The target, an RHS repeat domain-containing protein from Dyella jejuensis (possibly one domain of it): LNLTTSYAYDADNNLIRVTDANGNVTQYVYDQANEKIFTIDPTGAVTQHGYDADGHLTTTRGYATVLTASQLSALGNDPTIAAVSADLTPGGSDSYQQSVYDADGQVVYAIDGLGLNVTQYTYNAGGQ

The starting design, a 63-residue minibinder: MSWRELVEILIERFKDDPVIVALFEAIKEQAEIYLELFGPNDEGYEKKVKSTLEQVAEDAEAR

In silico complex, binder last:
Amino acid sequence: LNLTTSYAYDADNNLIRVTDANGNVTQYVYDQANEKIFTIDPTGAVTQHGYDADGHLTTTRGYATVLTASQLSALGNDPTIAAVSADLTPGGSDSYQQSVYDADGQVVYAIDGLGLNVTQYTYNAGGQ
Amino acid sequence: MSWRELVEILIERFKDDPVIVALFEAIKEQAEIYLELFGPNDEGYEKKVKSTLEQVAEDAEAR
């Protein structure tokens, strides 16, 4: 029995596609700094990622409206940021989360949802 | 005073604390997205933005 998960990479060695044994394809789209900007799951659900100047993941937006089968087909095997962006449907049911980091790279605040639910994290000497 | 004016005042007030500035900027970004999606005249939401900014500022003064 052979496990048939397969992986594809771009010229910069970024992982751009995962095809699982059932043929479900997840795609990843990167910017010129090789930061992952989009994750597209097999159903067409898009997650958008944002980063600060230090490369910390500061924003995650989940689009509630999934890409259509036609949109997925038109994107092909190596979608661009521009093509994915043009297909997105922003809406009030989207999830949105932000993280704020201290100088040590630890998350000290999270803002969860468009309702402005701010959580503060405090750390003792043990890094809790 | 608008929530946008308040957030800019607070960013200047706390300009030497980059973590607190980043928090105010994150709140600003989230509020901009909400108002684009649901319309710029949601007075209840704008009031929530202002109270959130004021609470963060109060907590930041205490640290």

The site combined a strand surface, including target Tyr96, Gln98, Val100, Tyr109 and Ile111, with loops at Pro90 to Gly92 and Leu114 to Leu116. The binder laid helix 2 across the strands and out to the loops, while helix 3 met the Leu114 loop. Every binder residue named below is numbered under 55, and every target residue above that.

All structures and outcomes here came from computation, and none from an assay. Each step altered the incumbent, the best design so far, and its swaps were kept only if the variant outranked it.

## Step 1: L23N

Binder Leu23, on helix 2, rested against target Val100, Tyr109 and Ile111. Replacing it with asparagine lowered predicted affinity sharply. The model could no longer place the binder reliably, probably because a short polar amide covered this hydrophobic patch poorly and had to shed water without gaining a partner.

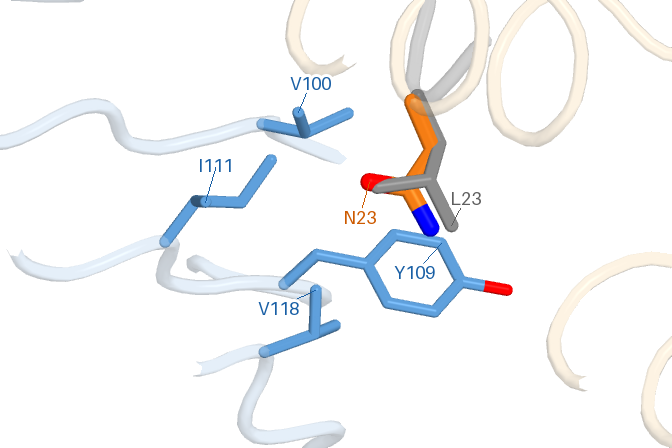
L23N near target Val100, Tyr109 and Ile111, with the old side chain gray, the new one orange and target residues blue. Dashes in these pictures mark polar contacts in a single prediction; only those that persist from model to model count as bonds in the text.

## Step 2: A26L, Q30F and I33E

On helix 2, Ala26 made a backbone hydrogen bond to target Gln98, and Ile33 touched Tyr96. Gln30 lay against Tyr96, Leu114 and Leu116 and hydrogen-bonded to the Gly113 backbone. For the A26L, Q30F and I33E variant, modelled affinity declined steeply, and no dependable complex emerged. Added bulk or the new charge could have been responsible, but the swaps could not be separated.

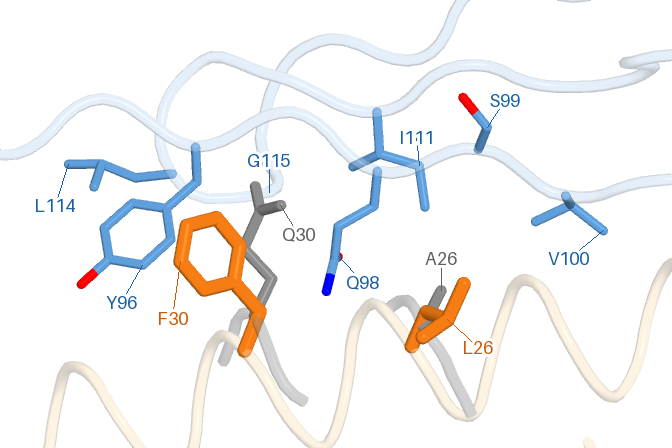
Q30F and A26L beside target Tyr96, Gln98, Val100 and Ile111.

## Step 3: A26N

Here Ala26, with its backbone bond to target Gln98, was changed alone. Given A26N, the model expected greatly diminished binding. The binder's placement became uncertain, suggesting that an amide was too large or too polar to sit this close to the strands.

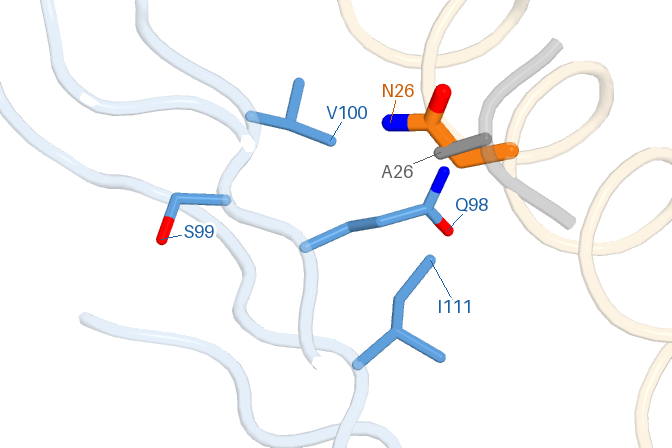
A26N with target Gln98, Val100 and Ile111.

## Step 4: A26T and Q30M

These swaps changed Ala26, beside target Gln98, and Gln30, which reached from Tyr96 to the Leu114 loop. Against the incumbent, the pair likely won on binding, and both were carried forward.

Thr26 touched Gln98 and Ile111, while Met30 spread over Gln98, Ile111, Gly113, Leu114 and Leu116. The earlier hydrogen bonds at both positions disappeared, and binder Ile27 replaced Tyr45 as a contact of Leu116. Nonpolar contact may have outweighed the lost bonds, though this step could not apportion the credit.

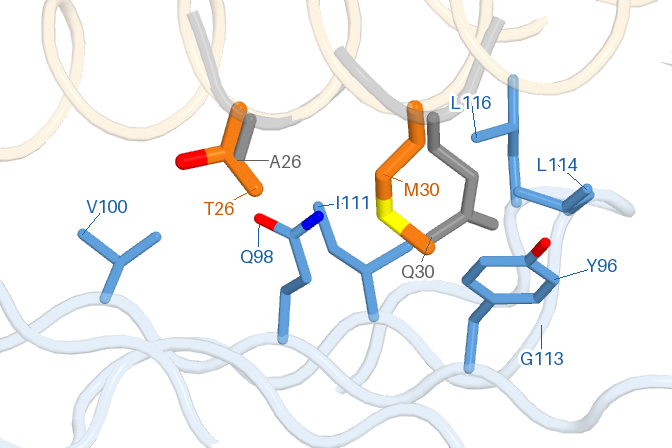
Q30M and A26T among target Gln98, Ile111, Leu114 and Leu116.

## Step 5: Y45F

Tyr45, on helix 3, hydrogen-bonded to the backbone of target Leu114. Removing its hydroxyl with Y45F lowered predicted affinity. Phe45 only grazed Leu114, and binder Lys48 no longer lay against Gly115. A wholly nonpolar ring may have been a poor neighbor for the loop's exposed backbone.

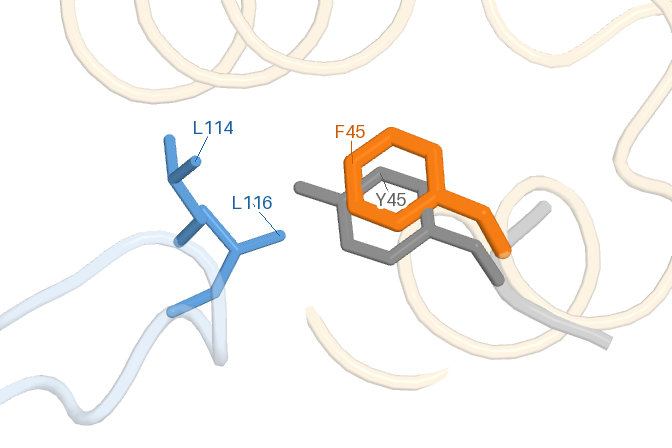
Y45F next to target Leu114 and Leu116.

## Step 6: L37A and K48R

Leu37, late in helix 2, touched target Pro90, and Lys48, on helix 3, lay against Gly115 and bonded to its backbone. With L37A and K48R, computed affinity fell a long way.

Arg48 bonded to the backbones of both Leu114 and Gly115, but Ala37 left Pro90 and merely brushed Gly92. Binder Ile27 and Met30 lost Leu116, and Ile33 lost Leu114. The extra bond apparently did not repay the lost nonpolar contact, although neither swap was tested alone.

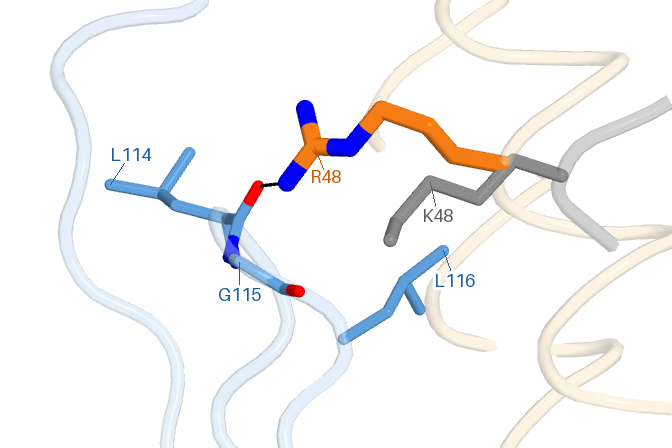
K48R at target Leu114, Gly115 and Leu116.

## Step 7: L23M

Leu23 still covered target Val100, Tyr109 and Ile111. Given L23M, the model expected essentially unaltered binding, so leucine stayed. Met23 kept those partners and reached Val118, while binder Val19 and Ile27 lost contacts and Lys48 lost its bond to Gly115. Another hydrophobic side chain of similar size seemed able to do leucine's job.

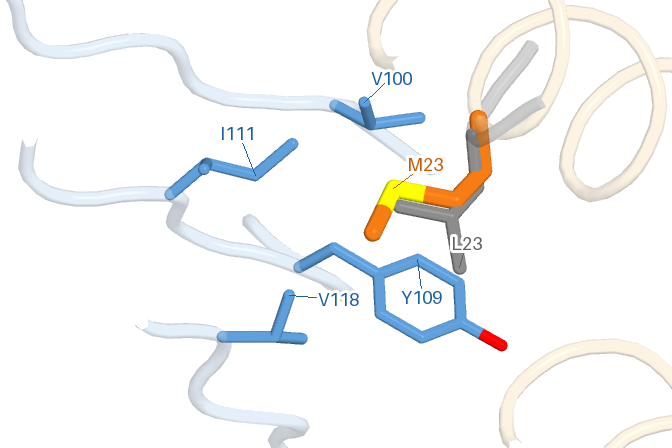
L23M with target Val100, Tyr109, Ile111 and Val118.

## Step 8: M30S

Met30 spanned target Gln98, Ile111 and the Leu114 loop. Against the incumbent, M30S likely tied on binding, and methionine was retained. Ser30 gave up that broad contact for a hydrogen bond to Gln98, and binder Tyr45 regained Leu116 as Ile27 lost it. The tie suggested that position 30 did not require a large hydrophobic side chain.

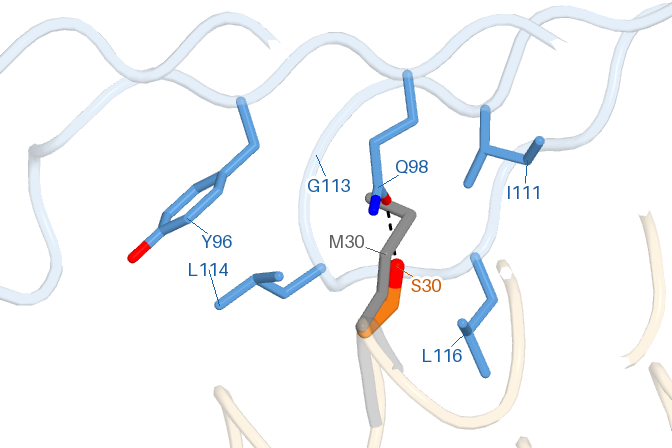
M30S near target Gln98, Ile111 and Leu114.

## Step 9: I27F, F38Y and K48L

Ile27 touched target Leu116, Phe38 touched Gly92, and Lys48 lay against Gly115 and bonded to its backbone. Together, I27F, F38Y and K48L cut predicted affinity heavily.

Phe27 added Val118, and Tyr38 gained a bond to the Gly92 backbone. Leu48 stayed against Gly115 but could not hydrogen-bond through its side chain. These contacts did not explain so large a loss, and no single swap could be blamed.

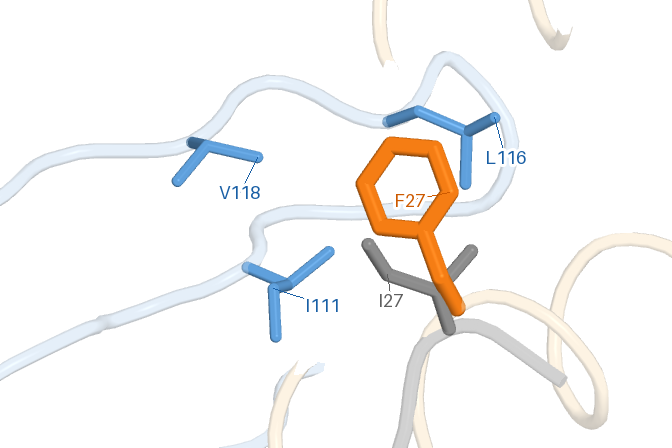
I27F beside target Ile111, Leu116 and Val118.

## Step 10: T26A

Thr26 sat against target Gln98 and Ile111. For the T26A variant, modelled affinity improved, making it the new incumbent. Ala26 touched only Gln98, while binder Glu29 gained a hydrogen bond to Gln98 and Met30 traded Leu116 for Tyr96.

The smaller side chain probably let the helix settle better on the strands. Because this design differed from the start only by Q30M, it also showed that the predicted gain in step 4 had not needed threonine.

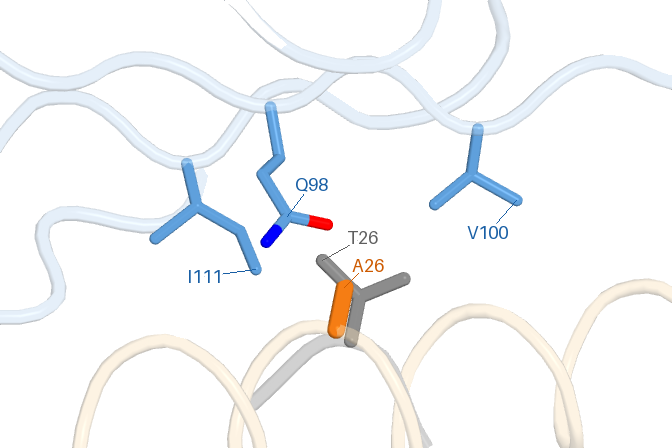
T26A with target Gln98, Val100 and Ile111.

## Step 11: L23W and I33W

Leu23 occupied the target's Val100, Tyr109 and Ile111 patch, and Ile33 touched Tyr96 and Leu114. Given L23W and I33W, the model expected far weaker binding and found no arrangement it could trust. Tryptophan is largely hydrophobic, but its rigid double ring may have been too big at either position or both.

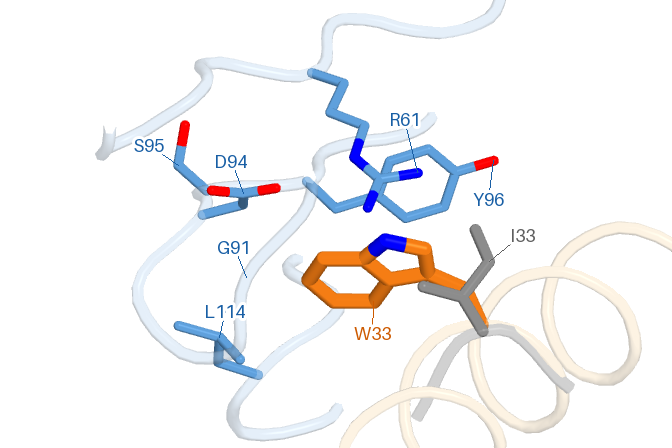
I33W near target Arg61, Tyr96 and Leu114.

## Step 12: L23K, A26H and Y45K

Leu23 covered the hydrophobic patch, Ala26 touched target Gln98, and Tyr45 bonded to the Leu114 backbone. Against the incumbent, L23K, A26H and Y45K together likely lost on binding by a wide margin. No reliable binding geometry remained. A charge on the patch and a ring at position 26 were both plausible causes, given the earlier single swaps, but neither was isolated.

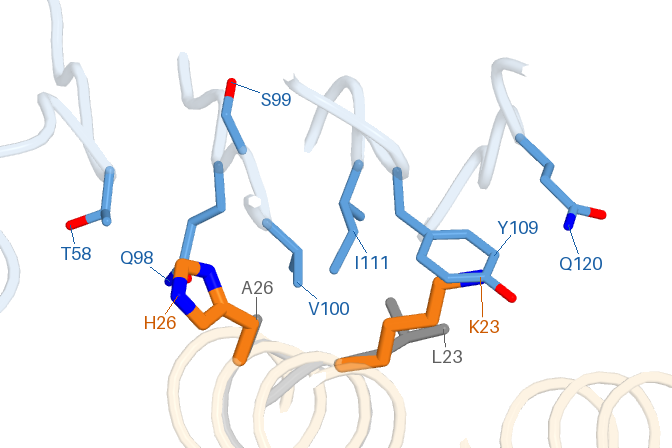
L23K and A26H, with the variant laid onto the earlier design's pose, near target Gln98, Val100, Tyr109 and Ile111.

## Step 13: Y34L and V49K

Tyr34, on helix 2, touched target Leu114, and Val49, on helix 3, touched Leu116. Swapping in Leu34 and Lys49 lowered predicted affinity severely. Both kept their partners, and Leu34 added Leu116, but binder Ile27 and Ile33 lost their contacts with this loop. Removing the ring, or putting a charge beside a leucine, may have disturbed the fit.

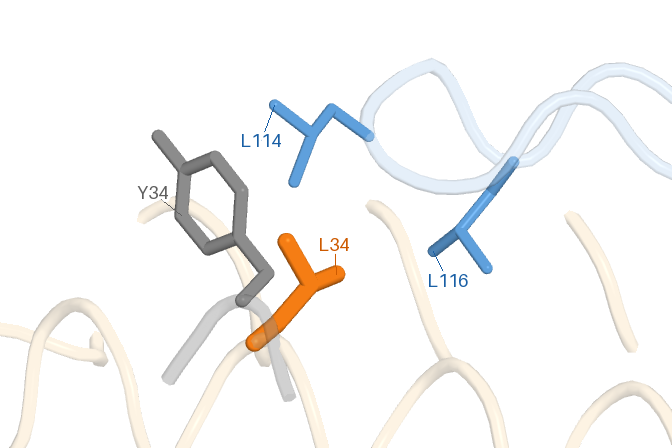
Y34L against target Leu114 and Leu116.

## Step 14: Y34E and K48Q

Tyr34 rested on target Leu114, and Lys48 on Gly115. For the Y34E and K48Q variant, computed affinity declined greatly. Glu34 touched Tyr96 instead, Gln48 scarcely reached the loop, and binder Ile27 and Ile33 again lost hold of it. This echo of step 13 hinted that Tyr34 helped organize the contacts around Leu114, though it was never changed alone.

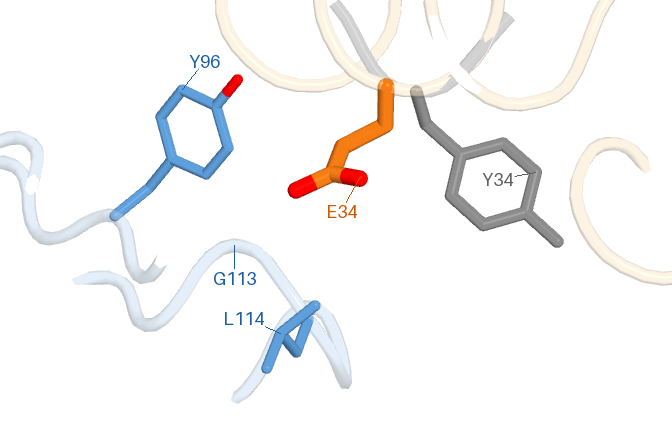
Y34E with target Tyr96, Gly113 and Leu114.

## Step 15: M30A, I33L and F38H

Met30 touched target Tyr96, Gln98, Ile111, Gly113 and Leu114. Ile33 met Tyr96 and Leu114, and Phe38 met Gly92. Given M30A, I33L and F38H, the model expected improved binding, and all three entered the incumbent.

Ala30 touched only Tyr96, Leu33 extended its reach to Arg61, and His38 added a hydrogen bond to the Gly92 backbone. Binder Glu29 moved its bond to Tyr96, and Ala26 recovered its backbone bond to Gln98. A closer-seated helix and a polar partner for the glycine loop may both have helped, but the credit belonged to the set.

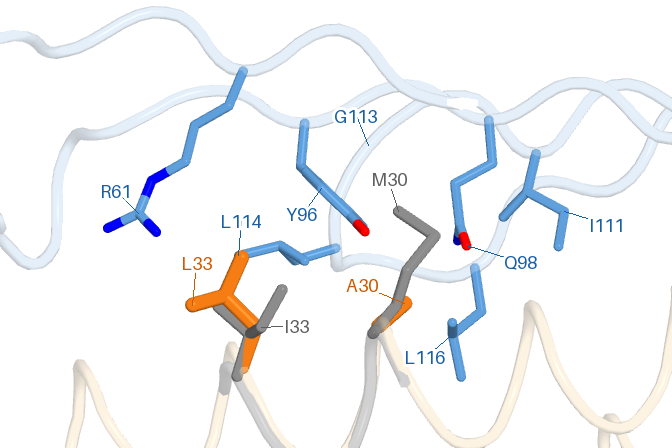
M30A and I33L among target Arg61, Tyr96, Gln98 and Leu114.

## Step 16: L37E

Leu37 lay against target Pro90 and Gly91. Against the incumbent, L37E likely lost on binding. Glu37 kept both contacts and even formed a salt bridge with Arg61. Exposed salt bridges often yield little, because both charges are already well hydrated, and this one probably did not make up for leucine's nonpolar surface against the proline.

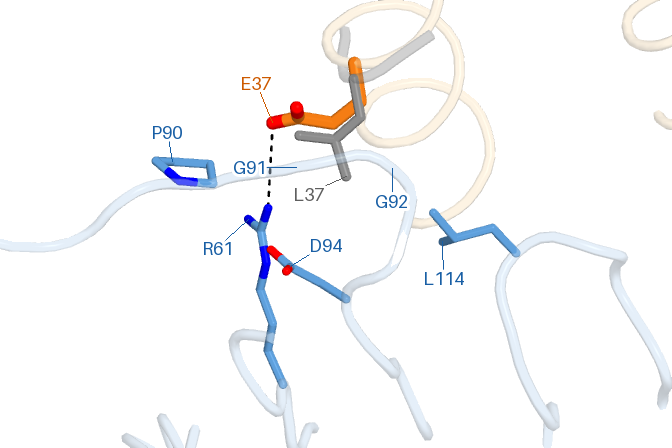
L37E beside target Arg61, Pro90 and Gly91.

## Step 17: Y45H

Tyr45 bonded to the backbone of target Leu114 and touched Leu116. Y45H left predicted affinity about unchanged, so tyrosine stayed. His45 made no lasting target contact, binder Lys48 shifted from Gly115 to Leu116, and Ala30 picked up Gly113.

The tyrosine's bond was therefore dispensable here, and its loss alone seemed an incomplete explanation for step 5. Histidine may have suited a water-exposed position better than phenylalanine, though the two were tested in different incumbents.

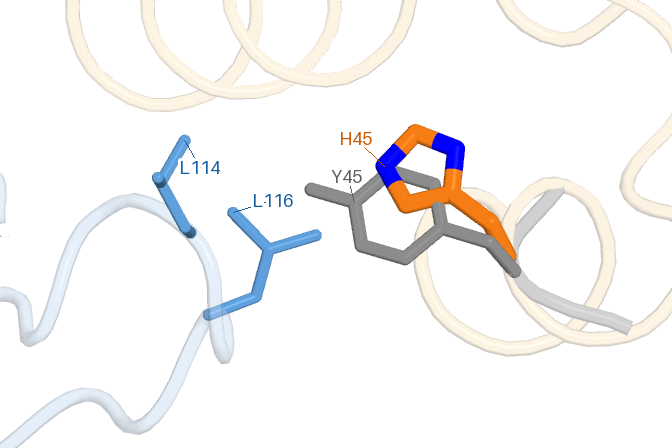
Y45H near target Leu114 and Leu116.

## Step 18: A30S and L33I

Ala30 touched target Tyr96, and Leu33 touched Arg61, Tyr96 and Leu114. With A30S and L33I, modelled affinity declined. Ser30 bonded to Gln98, Ile33 fell short of Arg61, and binder Lys48 no longer lay against Gly115. Since serine had been tolerated in step 8, leucine's lost reach was a plausible cause, but an unconfirmed one.

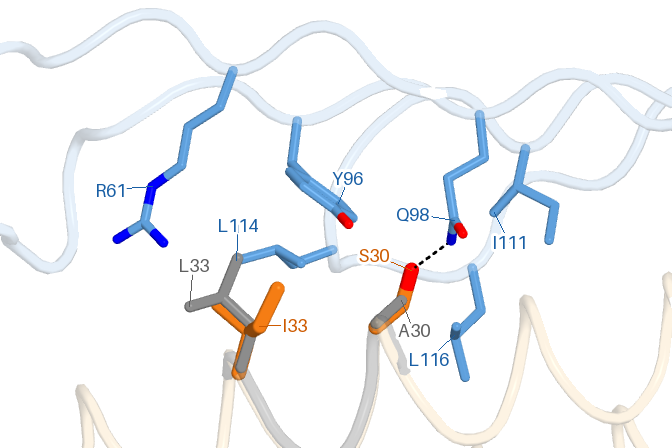
A30S and L33I with target Arg61, Tyr96 and Gln98.

## Step 19: L23Q

Leu23 remained on target Val100, Tyr109 and Ile111. Given L23Q, the model expected much diminished binding. Gln23 lost Ile111, binder Val19 and Ile20 left Tyr109, and Ile27 left Leu116. Glutamine resembles the tolerated methionine in length, so polarity was the likelier problem.

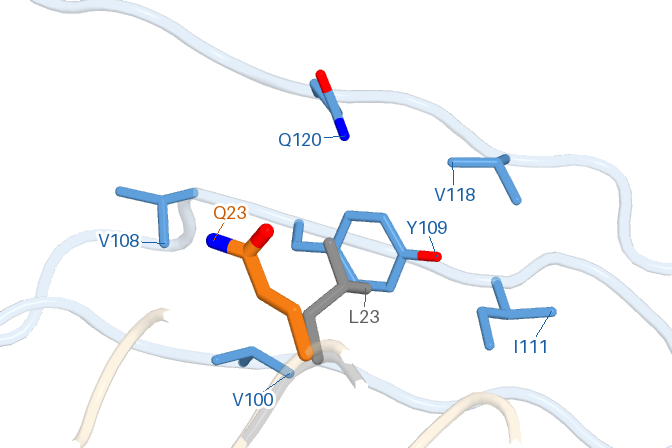
L23Q near target Val100, Tyr109 and Ile111.

## The final design

The best design overall was the incumbent from step 15: MSWRELVEILIERFKDDPVIVALFEAIKEAAELYLELHGPNDEGYEKKVKSTLEQVAEDAEAR

It differed from the start by Q30A, I33L and F38H, had a confidently modelled interface, and was predicted to bind far better.

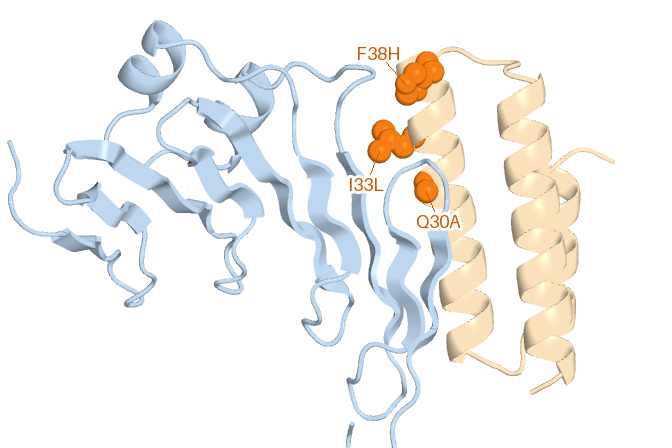
The whole final complex, with the target pale blue, the binder pale orange and the side chains that differ from the start as orange spheres.

The predictions favored a medium-sized hydrophobic residue, leucine or methionine, at binder position 23 over target Val100, Tyr109 and Ile111, with Val19 and Ile20 alongside. At position 26, facing Gln98, they favored alanine. Position 30 accepted methionine, serine or alanine, depending on its neighbors.

Toward the loops, they favored Leu37 against target Pro90 and, as a set with Ala30, Leu33 across Arg61, Tyr96 and Leu114 and His38 at the Gly92 backbone. Around target Leu114 to Leu116, position 45 did best with tyrosine or histidine. Keeping Ile27, Tyr34, Lys48 and Val49 looked prudent, although these were changed only in combinations.

The clearest things to avoid were polar amides at 23 and 26, glutamate at 37 and phenylalanine at 45. Large rings facing the strands also fared badly, though always alongside other swaps. A new hydrogen bond or salt bridge did not by itself ensure better predicted binding, and the model generally preferred a snug helix with the target's hydrophobic surfaces covered.